Fitting a helical minibinder to a cyanovirin-N domain

How do you grip a surface where grease and charge sit side by side? At this site on a cyanovirin-N domain-containing protein from Alternaria sect. Alternaria, a helix presented a valine flanked by aspartates, followed by small residues and a tyrosine. A proline, an arginine and a lysine lay nearby. A partner had to cover the nonpolar parts without taking water away from polar groups and offering nothing in return.

The target sequence: MKLHFAISCLAIATTTQAASYWCKCTGGSDVDIAGITYSCCSNGVSIPNKGTLTGQFFNKHKDCVVDAGSPLDVTSNSFANCCRGDPRAKLNGAQCNPN

The starting binder, 89 residues long: QQQQQFSPEEQQEIRQLFQQFERAFRQFAREVDRNPNLDEEEKQDFKELGREAIQNIQEKQQQEGGYSASELRQIFKGWAGFLRNQLQN

Structure prediction before any mutation:
Amino acid sequence: MKLHFAISCLAIATTTQAASYWCKCTGGSDVDIAGITYSCCSNGVSIPNKGTLTGQFFNKHKDCVVDAGSPLDVTSNSFANCCRGDPRAKLNGAQCNPN
Amino acid sequence: QQQQQFSPEEQQEIRQLFQQFERAFRQFAREVDRNPNLDEEEKQDFKELGREAIQNIQEKQQQEGGYSASELRQIFKGWAGFLRNQLQN
């Protein structure tokens, strides 16, 4: 079974653009936020029942763009868990926003 | 007189990891300075990011329960990846 695409069985054109989320760690210094967001983005975050989600890091805003294959709150919580678990700092979570 | 909780072998590895990362950062800073596509503000931002990262790690290493060598390898790998990404993007 390949990665998720948009809702399958509803005769929706499979080329329907999947929404993206822009995710960023929160609750620390700018340098720790940028570095830890990068690590979570590139190494990936664990999505319950789906495995690892990686993204593309954009240097201009220091955030991570991921596919919106899961609900925003699930994705945001998974990203927040990655941010809080990094040994570099005691970050308090993450924010993800729809694209 | 409080002794670190790490063995002498691990203390030596920790010191070597800091030395290796500081050398890598100095090389990174020189490549930033030589990059014709960066303006002066961008160059200063890159170098400040690296200095702040090292300082934060050093400060925590001197506090109770500093980083183990395993944690430092993870942390320095993460910072090296981040800094390299900055130069490539």
């Amino acid at each position: 079974m390949k990665l998720h695409f948009a809702i399958s069985c509803l005769a929706i054109a499979t080329t329907t653009q999947a929404a993206s989320y822009w995710c960023k760690c929160t609750g620390g210094s700018d340098v720790d936020i940028a570095g830890i967001t990068y690590s979570c983005c590139s190494n990936g975050v664990s999505i319950p029942n789906k495995g690892t989600l990686t993204g593309q890091f954009f240097n201009k805003h220091k955030d991570c763009v991921v596919d919106a294959g899961s609900p925003l709150d699930v994705t945001s919580n998974s990203f927040a868990n990655c941010c809080r678990g990094d040994p570099r700092a005691k970050l308090n979570g993450a924010q993800c926003n729809p694209n | 007189q409080q002794q670190q909780q790490f063995s002498p072998e691990e203390q030596q590895e920790i010191r070597q990891l800091f030395q290796q990362f500081e050398r890598a950062f100095r090389q990174f800073a020189r490549e930033v300075d030589r990059n014709p596509n960066l303006d002066e503000e961008e160059k200063q931002d890159f170098k400040e990011l690296g200095r702040e990262a090292i300082q934060n790690i050093q400060e925590k290493q001197q506090q109770e329960g500093g980083y183990s060598a395993s944690e430092l390898r993870q942390i320095f790998k993460g910072w090296a990846g981040f800094l390299r990404n900055q130069l490539q993007n």

All the structures here were computed, and every effect on binding was a model's assessment of the interface, with nothing measured.

At the start, the binder's second helix touched target V31, while its third ran from target P87 and R88 across to Y38 and N59. Each mutant was made from the current lead, initially this design, and compared with it.

We begin with L49→I + N56→W + N85→W. Binder L49 had rested on target V31, N56 had grazed S29, V31 and D32, and N85 had lain against Y38 with its backbone hydrogen-bonded to N59. The mutant was predicted to bind far more weakly, and the model could not place it reliably. Two bulky indoles may have crowded the interface, though no single change could be blamed.

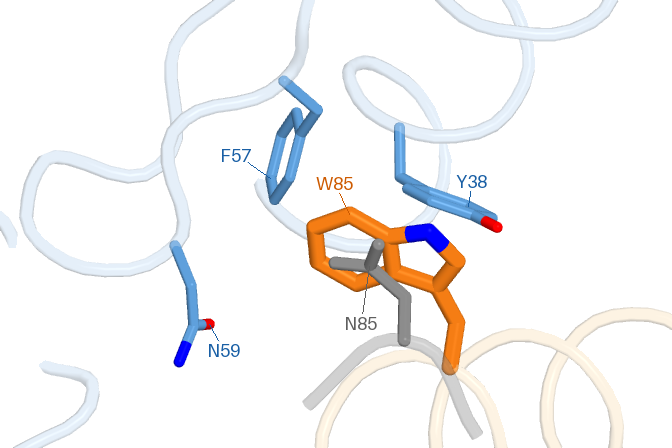
N85→W near target Y38, F57 and N59, with the old side chain gray, the new one orange and target residues blue. These views use one predicted model apiece and draw its polar contacts as dashes; the text goes by what most predictions agree on, which may be fewer bonds.

E71→L replaced a glutamate in the third helix that only brushed target P87. The predicted effect was negative. The leucine did settle against P87, and binder K60 reached target A89, but binder Q74 lost its own contact with the proline. Perhaps one contact had merely been traded for another, at the cost of a well-solvated charge.

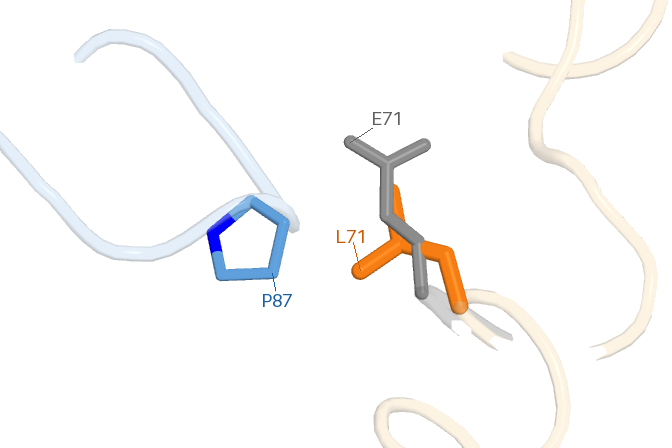
E71→L beside target P87.

Next came E52→Q + I75→V + F82→V. Binder E52 had touched target V31, I75 had leaned on P87 and R88, and F82 had covered A34, G35, Y38 and F57. This combination was predicted to diminish binding severely, leaving no trustworthy binding arrangement. A valine could hardly fill the space of that phenyl ring, which made F82→V a plausible suspect, but it was never tested alone.

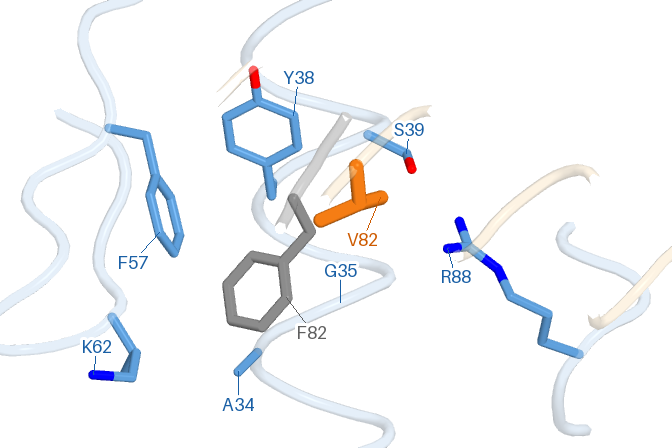
F82→V among target residues including A34, G35, Y38 and F57.

G78→N added a side chain where the third helix passed lightly over target Y38, S39 and R88. Predicted binding was essentially unchanged. The asparagine only skimmed those residues and N43, while binder L49, Q74 and W79 lost contacts with target V31, P87 and D32, respectively. There was apparently room for an amide but little for it to do, and the lead stayed as it was.

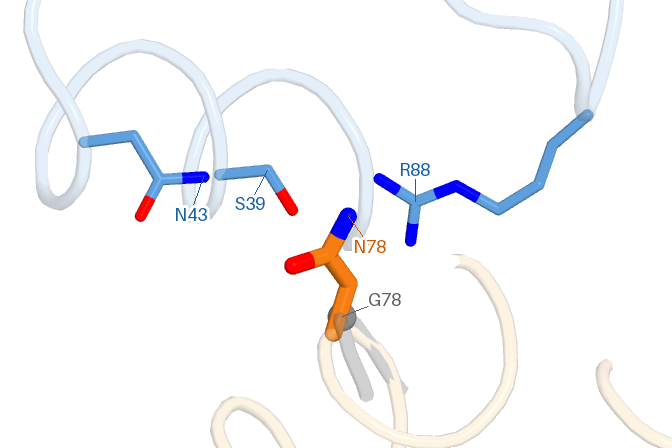
G78→N near target S39, N43 and R88.

With W79→F, we turn to a third-helix ring that had nestled among target V31, D32, G35 and R88. The predicted effect was strongly negative, and no dependable pose emerged. Phenylalanine is smaller than tryptophan and has no polar group on its ring, so it may have been a poor neighbor for an aspartate and an arginine.

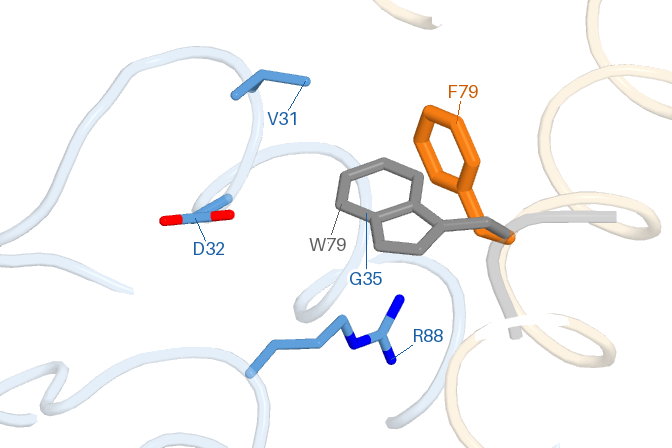
W79→F laid onto the earlier design's pose, with target V31, D32, G35 and R88.

E52→F put an aromatic ring in place of the second-helix glutamate that lay against target V31. This mutant was predicted to bind much more weakly, with its position on the target left uncertain. A ring beside a valine sounds reasonable, but that valine sat amid polar side chains and backbone groups, which probably suited a flexible, polar residue better.

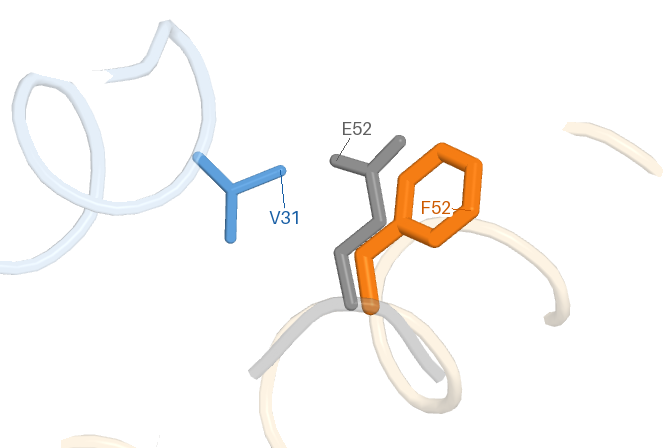
E52→F beside target V31.

E48→R reversed a charge on the second helix, at a position with no lasting target contact. The change was predicted to boost binding, and the mutant became the current lead. The arginine made no persistent contact either, so the explanation had to be indirect. Replacing a negative charge with a positive one may have eased the approach to target D30 and D32.

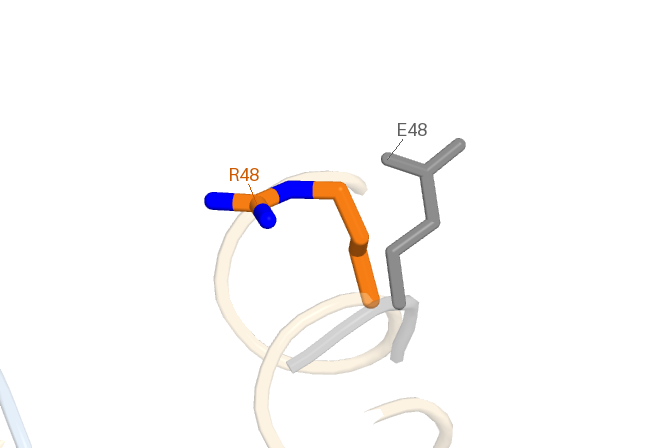
E48→R, with no target residue close enough to be drawn.

On that background came W79→Y + G81→A. The binder's tryptophan had contacted target V31, D32, G35 and R88, and its glycine had just brushed Y38. The pair was predicted to bind more tightly, and both changes were carried forward. Y79 gave up G35 but kept the other neighbors and formed a hydrogen bond to D32, while A81 still only grazed Y38. Binder L49 also reached target D30, and E52 gained contact with S29 and a hydrogen bond to the V31 backbone.

Recall the phenylalanine at position 79. Tyrosine differs from it by just a hydroxyl, and tryptophan also carries a hydrogen-bond donor, so a ring with a polar edge seemed to suit this spot. Yet alanine may have helped too, by steadying the helix, and the credit could not be divided.

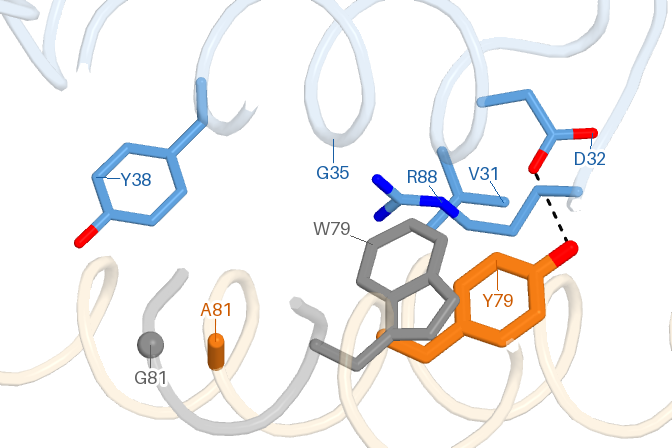
W79→Y + G81→A with target V31, D32, G35, Y38 and R88.

A29→V enlarged a residue in the binder's first helix that had no regular contact with the target. Here the predicted effect was positive, and the valine joined the lead. It stayed clear of the target as well. Better packing within the binder was conceivable, but the contacts did not explain the result.

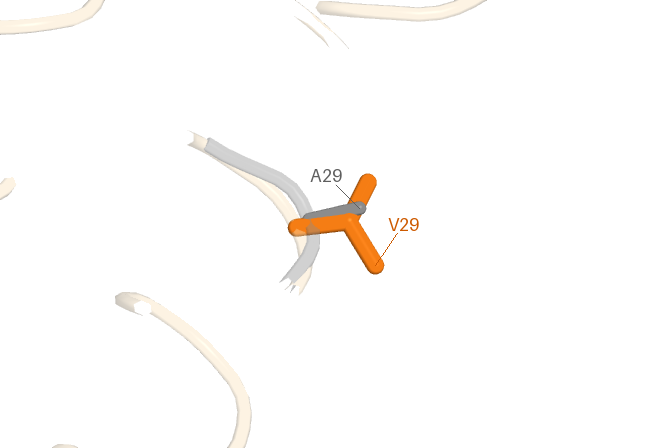
A29→V, with no target residue within drawing range.

R48→Y + A53→S altered the second helix. In the current lead, binder R48 had by now formed a salt bridge with target D30, and A53 sat against V31. Together the changes were predicted to diminish binding sharply, and the model found no convincing complex. Tyrosine could not supply the positive charge, and serine brought a hydroxyl to a nonpolar contact. Either or both might have been responsible.

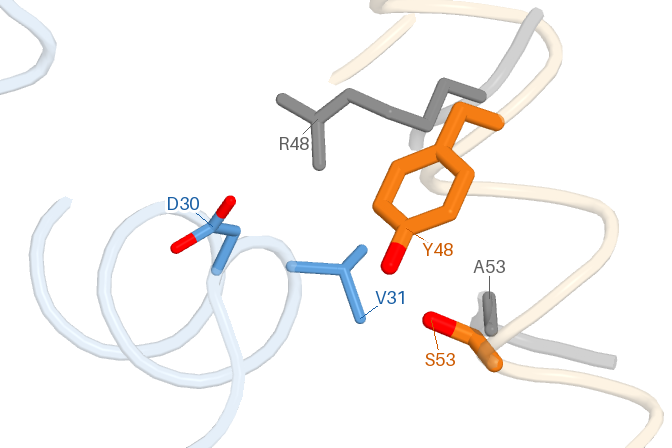
R48→Y + A53→S laid onto the earlier design's pose, with target D30 and V31.

E52→I returned to the binder's glutamate, which now touched target S29 and V31 and hydrogen-bonded to the V31 backbone, despite lying close to the like charge of D30. The predicted effect was heavily negative, with no reliable pose. Isoleucine removed the possible repulsion, but also the ability to make that side-chain hydrogen bond. As with phenylalanine, a greasy surface seemed a poor substitute.

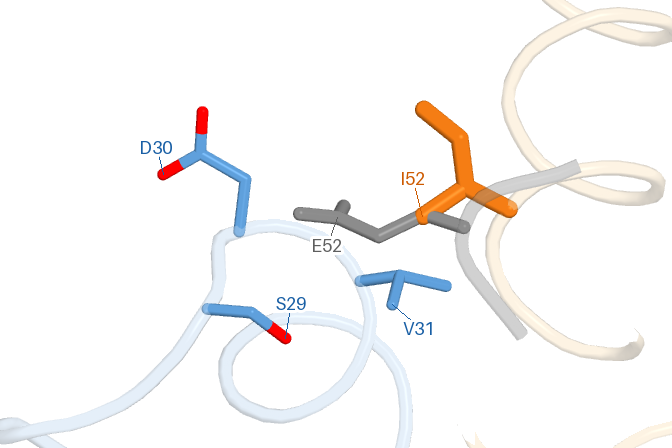
E52→I near target S29, D30 and V31.

E52→R + A53→D placed a positive charge at that same position near target D30, and a negative one where the binder's alanine had met V31. The mutant was predicted to bind far more weakly and could not be docked with any certainty. Arginine might look like a natural partner for D30, but it cannot accept a hydrogen bond from a backbone amide as glutamate can. The new aspartate may equally have been costly against a valine, so the cause remained open.

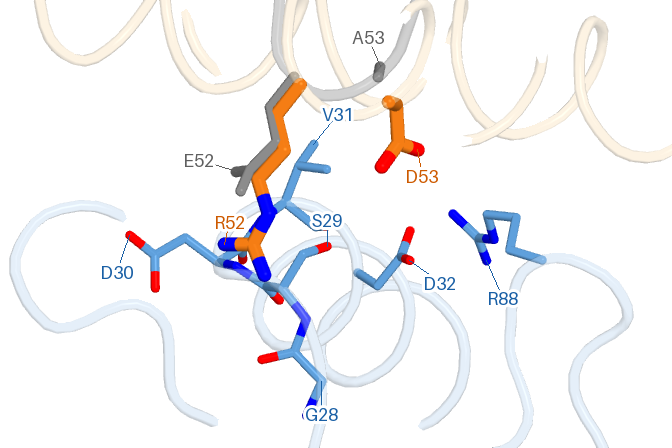
E52→R + A53→D laid onto the earlier design's pose, with target residues including D30, V31 and D32.

I75→V, now on its own, shortened the third-helix side chain resting on target P87 and R88. It was predicted to boost binding and entered the lead. The valine kept both neighbors, and binder E52 gained a hydrogen bond to the backbone of target D30. Losing one carbon may have let the helices seat more closely. This also cast suspicion on the other changes in the earlier mutant containing V75, although the background had since shifted.

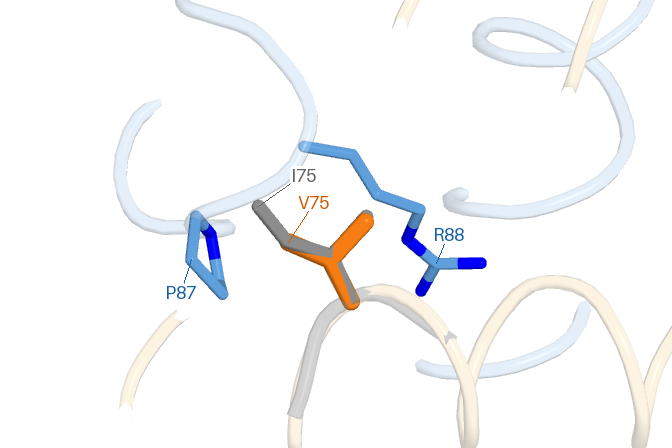
I75→V against target P87 and R88.

Q27→A trimmed a first-helix glutamine that had no consistent target contact. The predicted effect was neutral, and the change was not kept. The alanine likewise stayed out of the interface. Binder F82 picked up a contact with target K62, without any evident benefit.

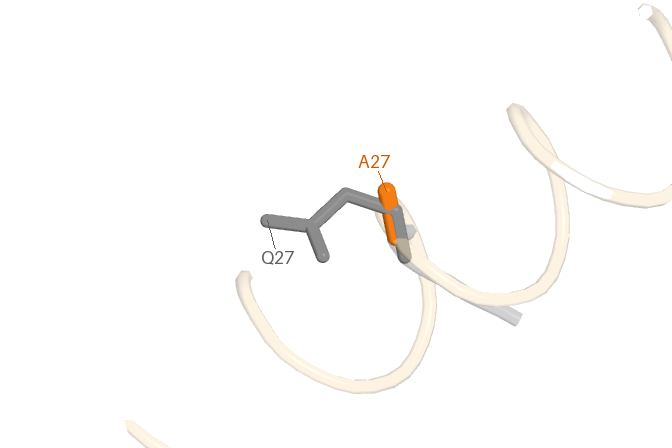
Q27→A, with no target residue near enough to show.

N35→H + Q58→R + F76→T changed a binder loop, the second helix and the third helix, all at positions without sustained target contact. This mutant was predicted to bind more tightly and took over as the current lead. None of the new residues engaged the target steadily. The contacts offered no explanation, and no one change could claim the gain.

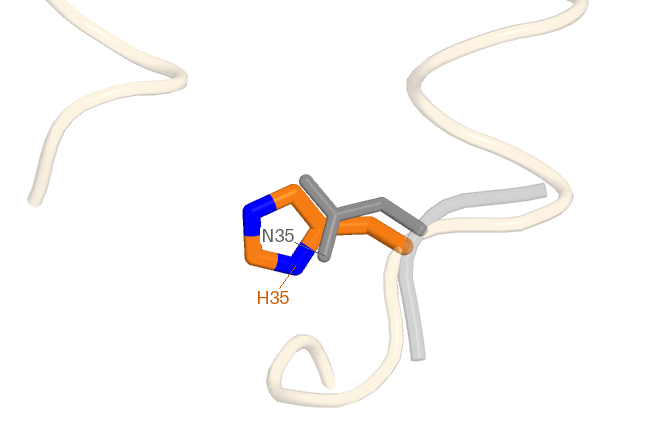
N35→H, with no target residue close enough to appear.

V75→Y introduced a large ring where the binder's valine had fitted against target P87 and R88. It was predicted to diminish binding greatly. The tyrosine kept R88 and hydrogen-bonded to D32, but left P87. Binder D39 and D45 formed salt bridges with target K60 and K62, and E52 pressed against D30. Meanwhile, hydrogen bonds disappeared between binder N56 and target D32, between binder Y67 and the P87 backbone, and between the binder's G78 backbone and R88. The ring had probably pushed the binder out of register, and the new contacts did not compensate.

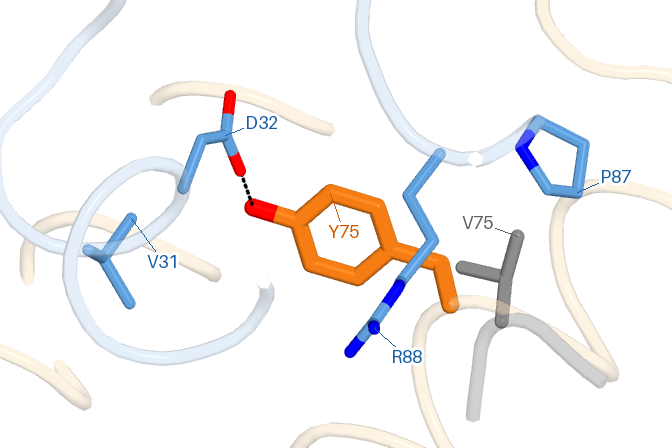
V75→Y among target V31, D32, P87 and R88.

In D45→E + S70→A + A81→P, binder D45 had lightly touched target K62, S70 had made no lasting contact, and A81 had skimmed Y38. The predicted effect was markedly negative. E45 drifted from the target, A70 stayed apart, and P81 still grazed Y38. Binder Q74 gained contact with target P87, but Y67 lost its hydrogen bonds to the P87 and R88 backbone. Proline lacks the amide hydrogen a helix needs and may have distorted the third helix, though it was not tested separately.

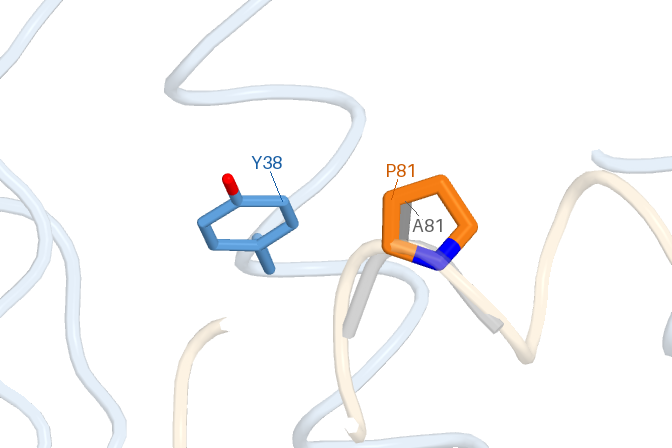
A81→P beside target Y38.

The best design was therefore the lead carrying A29→V + N35→H + E48→R + Q58→R + I75→V + F76→T + W79→Y + G81→A. It was predicted to bind far more tightly than the starting design, with a confidently modelled interface.

Its sequence: QQQQQFSPEEQQEIRQLFQQFERAFRQFVREVDRHPNLDEEEKQDFKRLGREAIQNIREKQQQEGGYSASELRQVTKGYAAFLRNQLQN

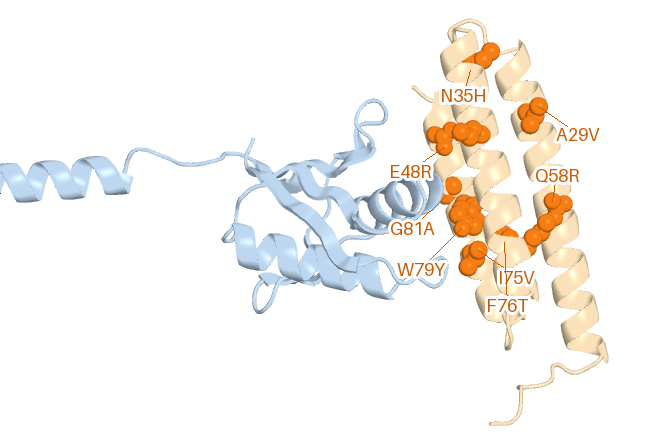
The whole final complex, with the target pale blue, the binder pale orange and side chains that differ from the start as orange spheres.

So what did this target want? Around target D30 and V31, the predictions favored arginine at binder position 48, nonpolar L49 and A53, and glutamate at 52 to hydrogen-bond with the backbone. Between target D32 and R88, they favored a ring with a polar edge at binder position 79, and against P87 a compact aliphatic residue at 75. Binder F82 supplied broad aromatic cover from target V31 to Y38 and F57. Hydrogen bonds completed the modelled interface: binder N56 to target S29 and D32, Y67 to the P87 and R88 backbone, the G78 backbone to R88, N85 to N59, and Q86 to N59 and K62.

The predictions argued against hydrophobic replacements at binder position 52, leucine at 71, a bulky ring at 75 and plain phenylalanine at 79. More tentatively, since these came in combinations, they discouraged polar residues at 53, tryptophans at 56 and 85, proline at 81 and shrinking F82. Overall, they favored nonpolar contacts of the proper size, with hydrogen-bonding partners close at hand.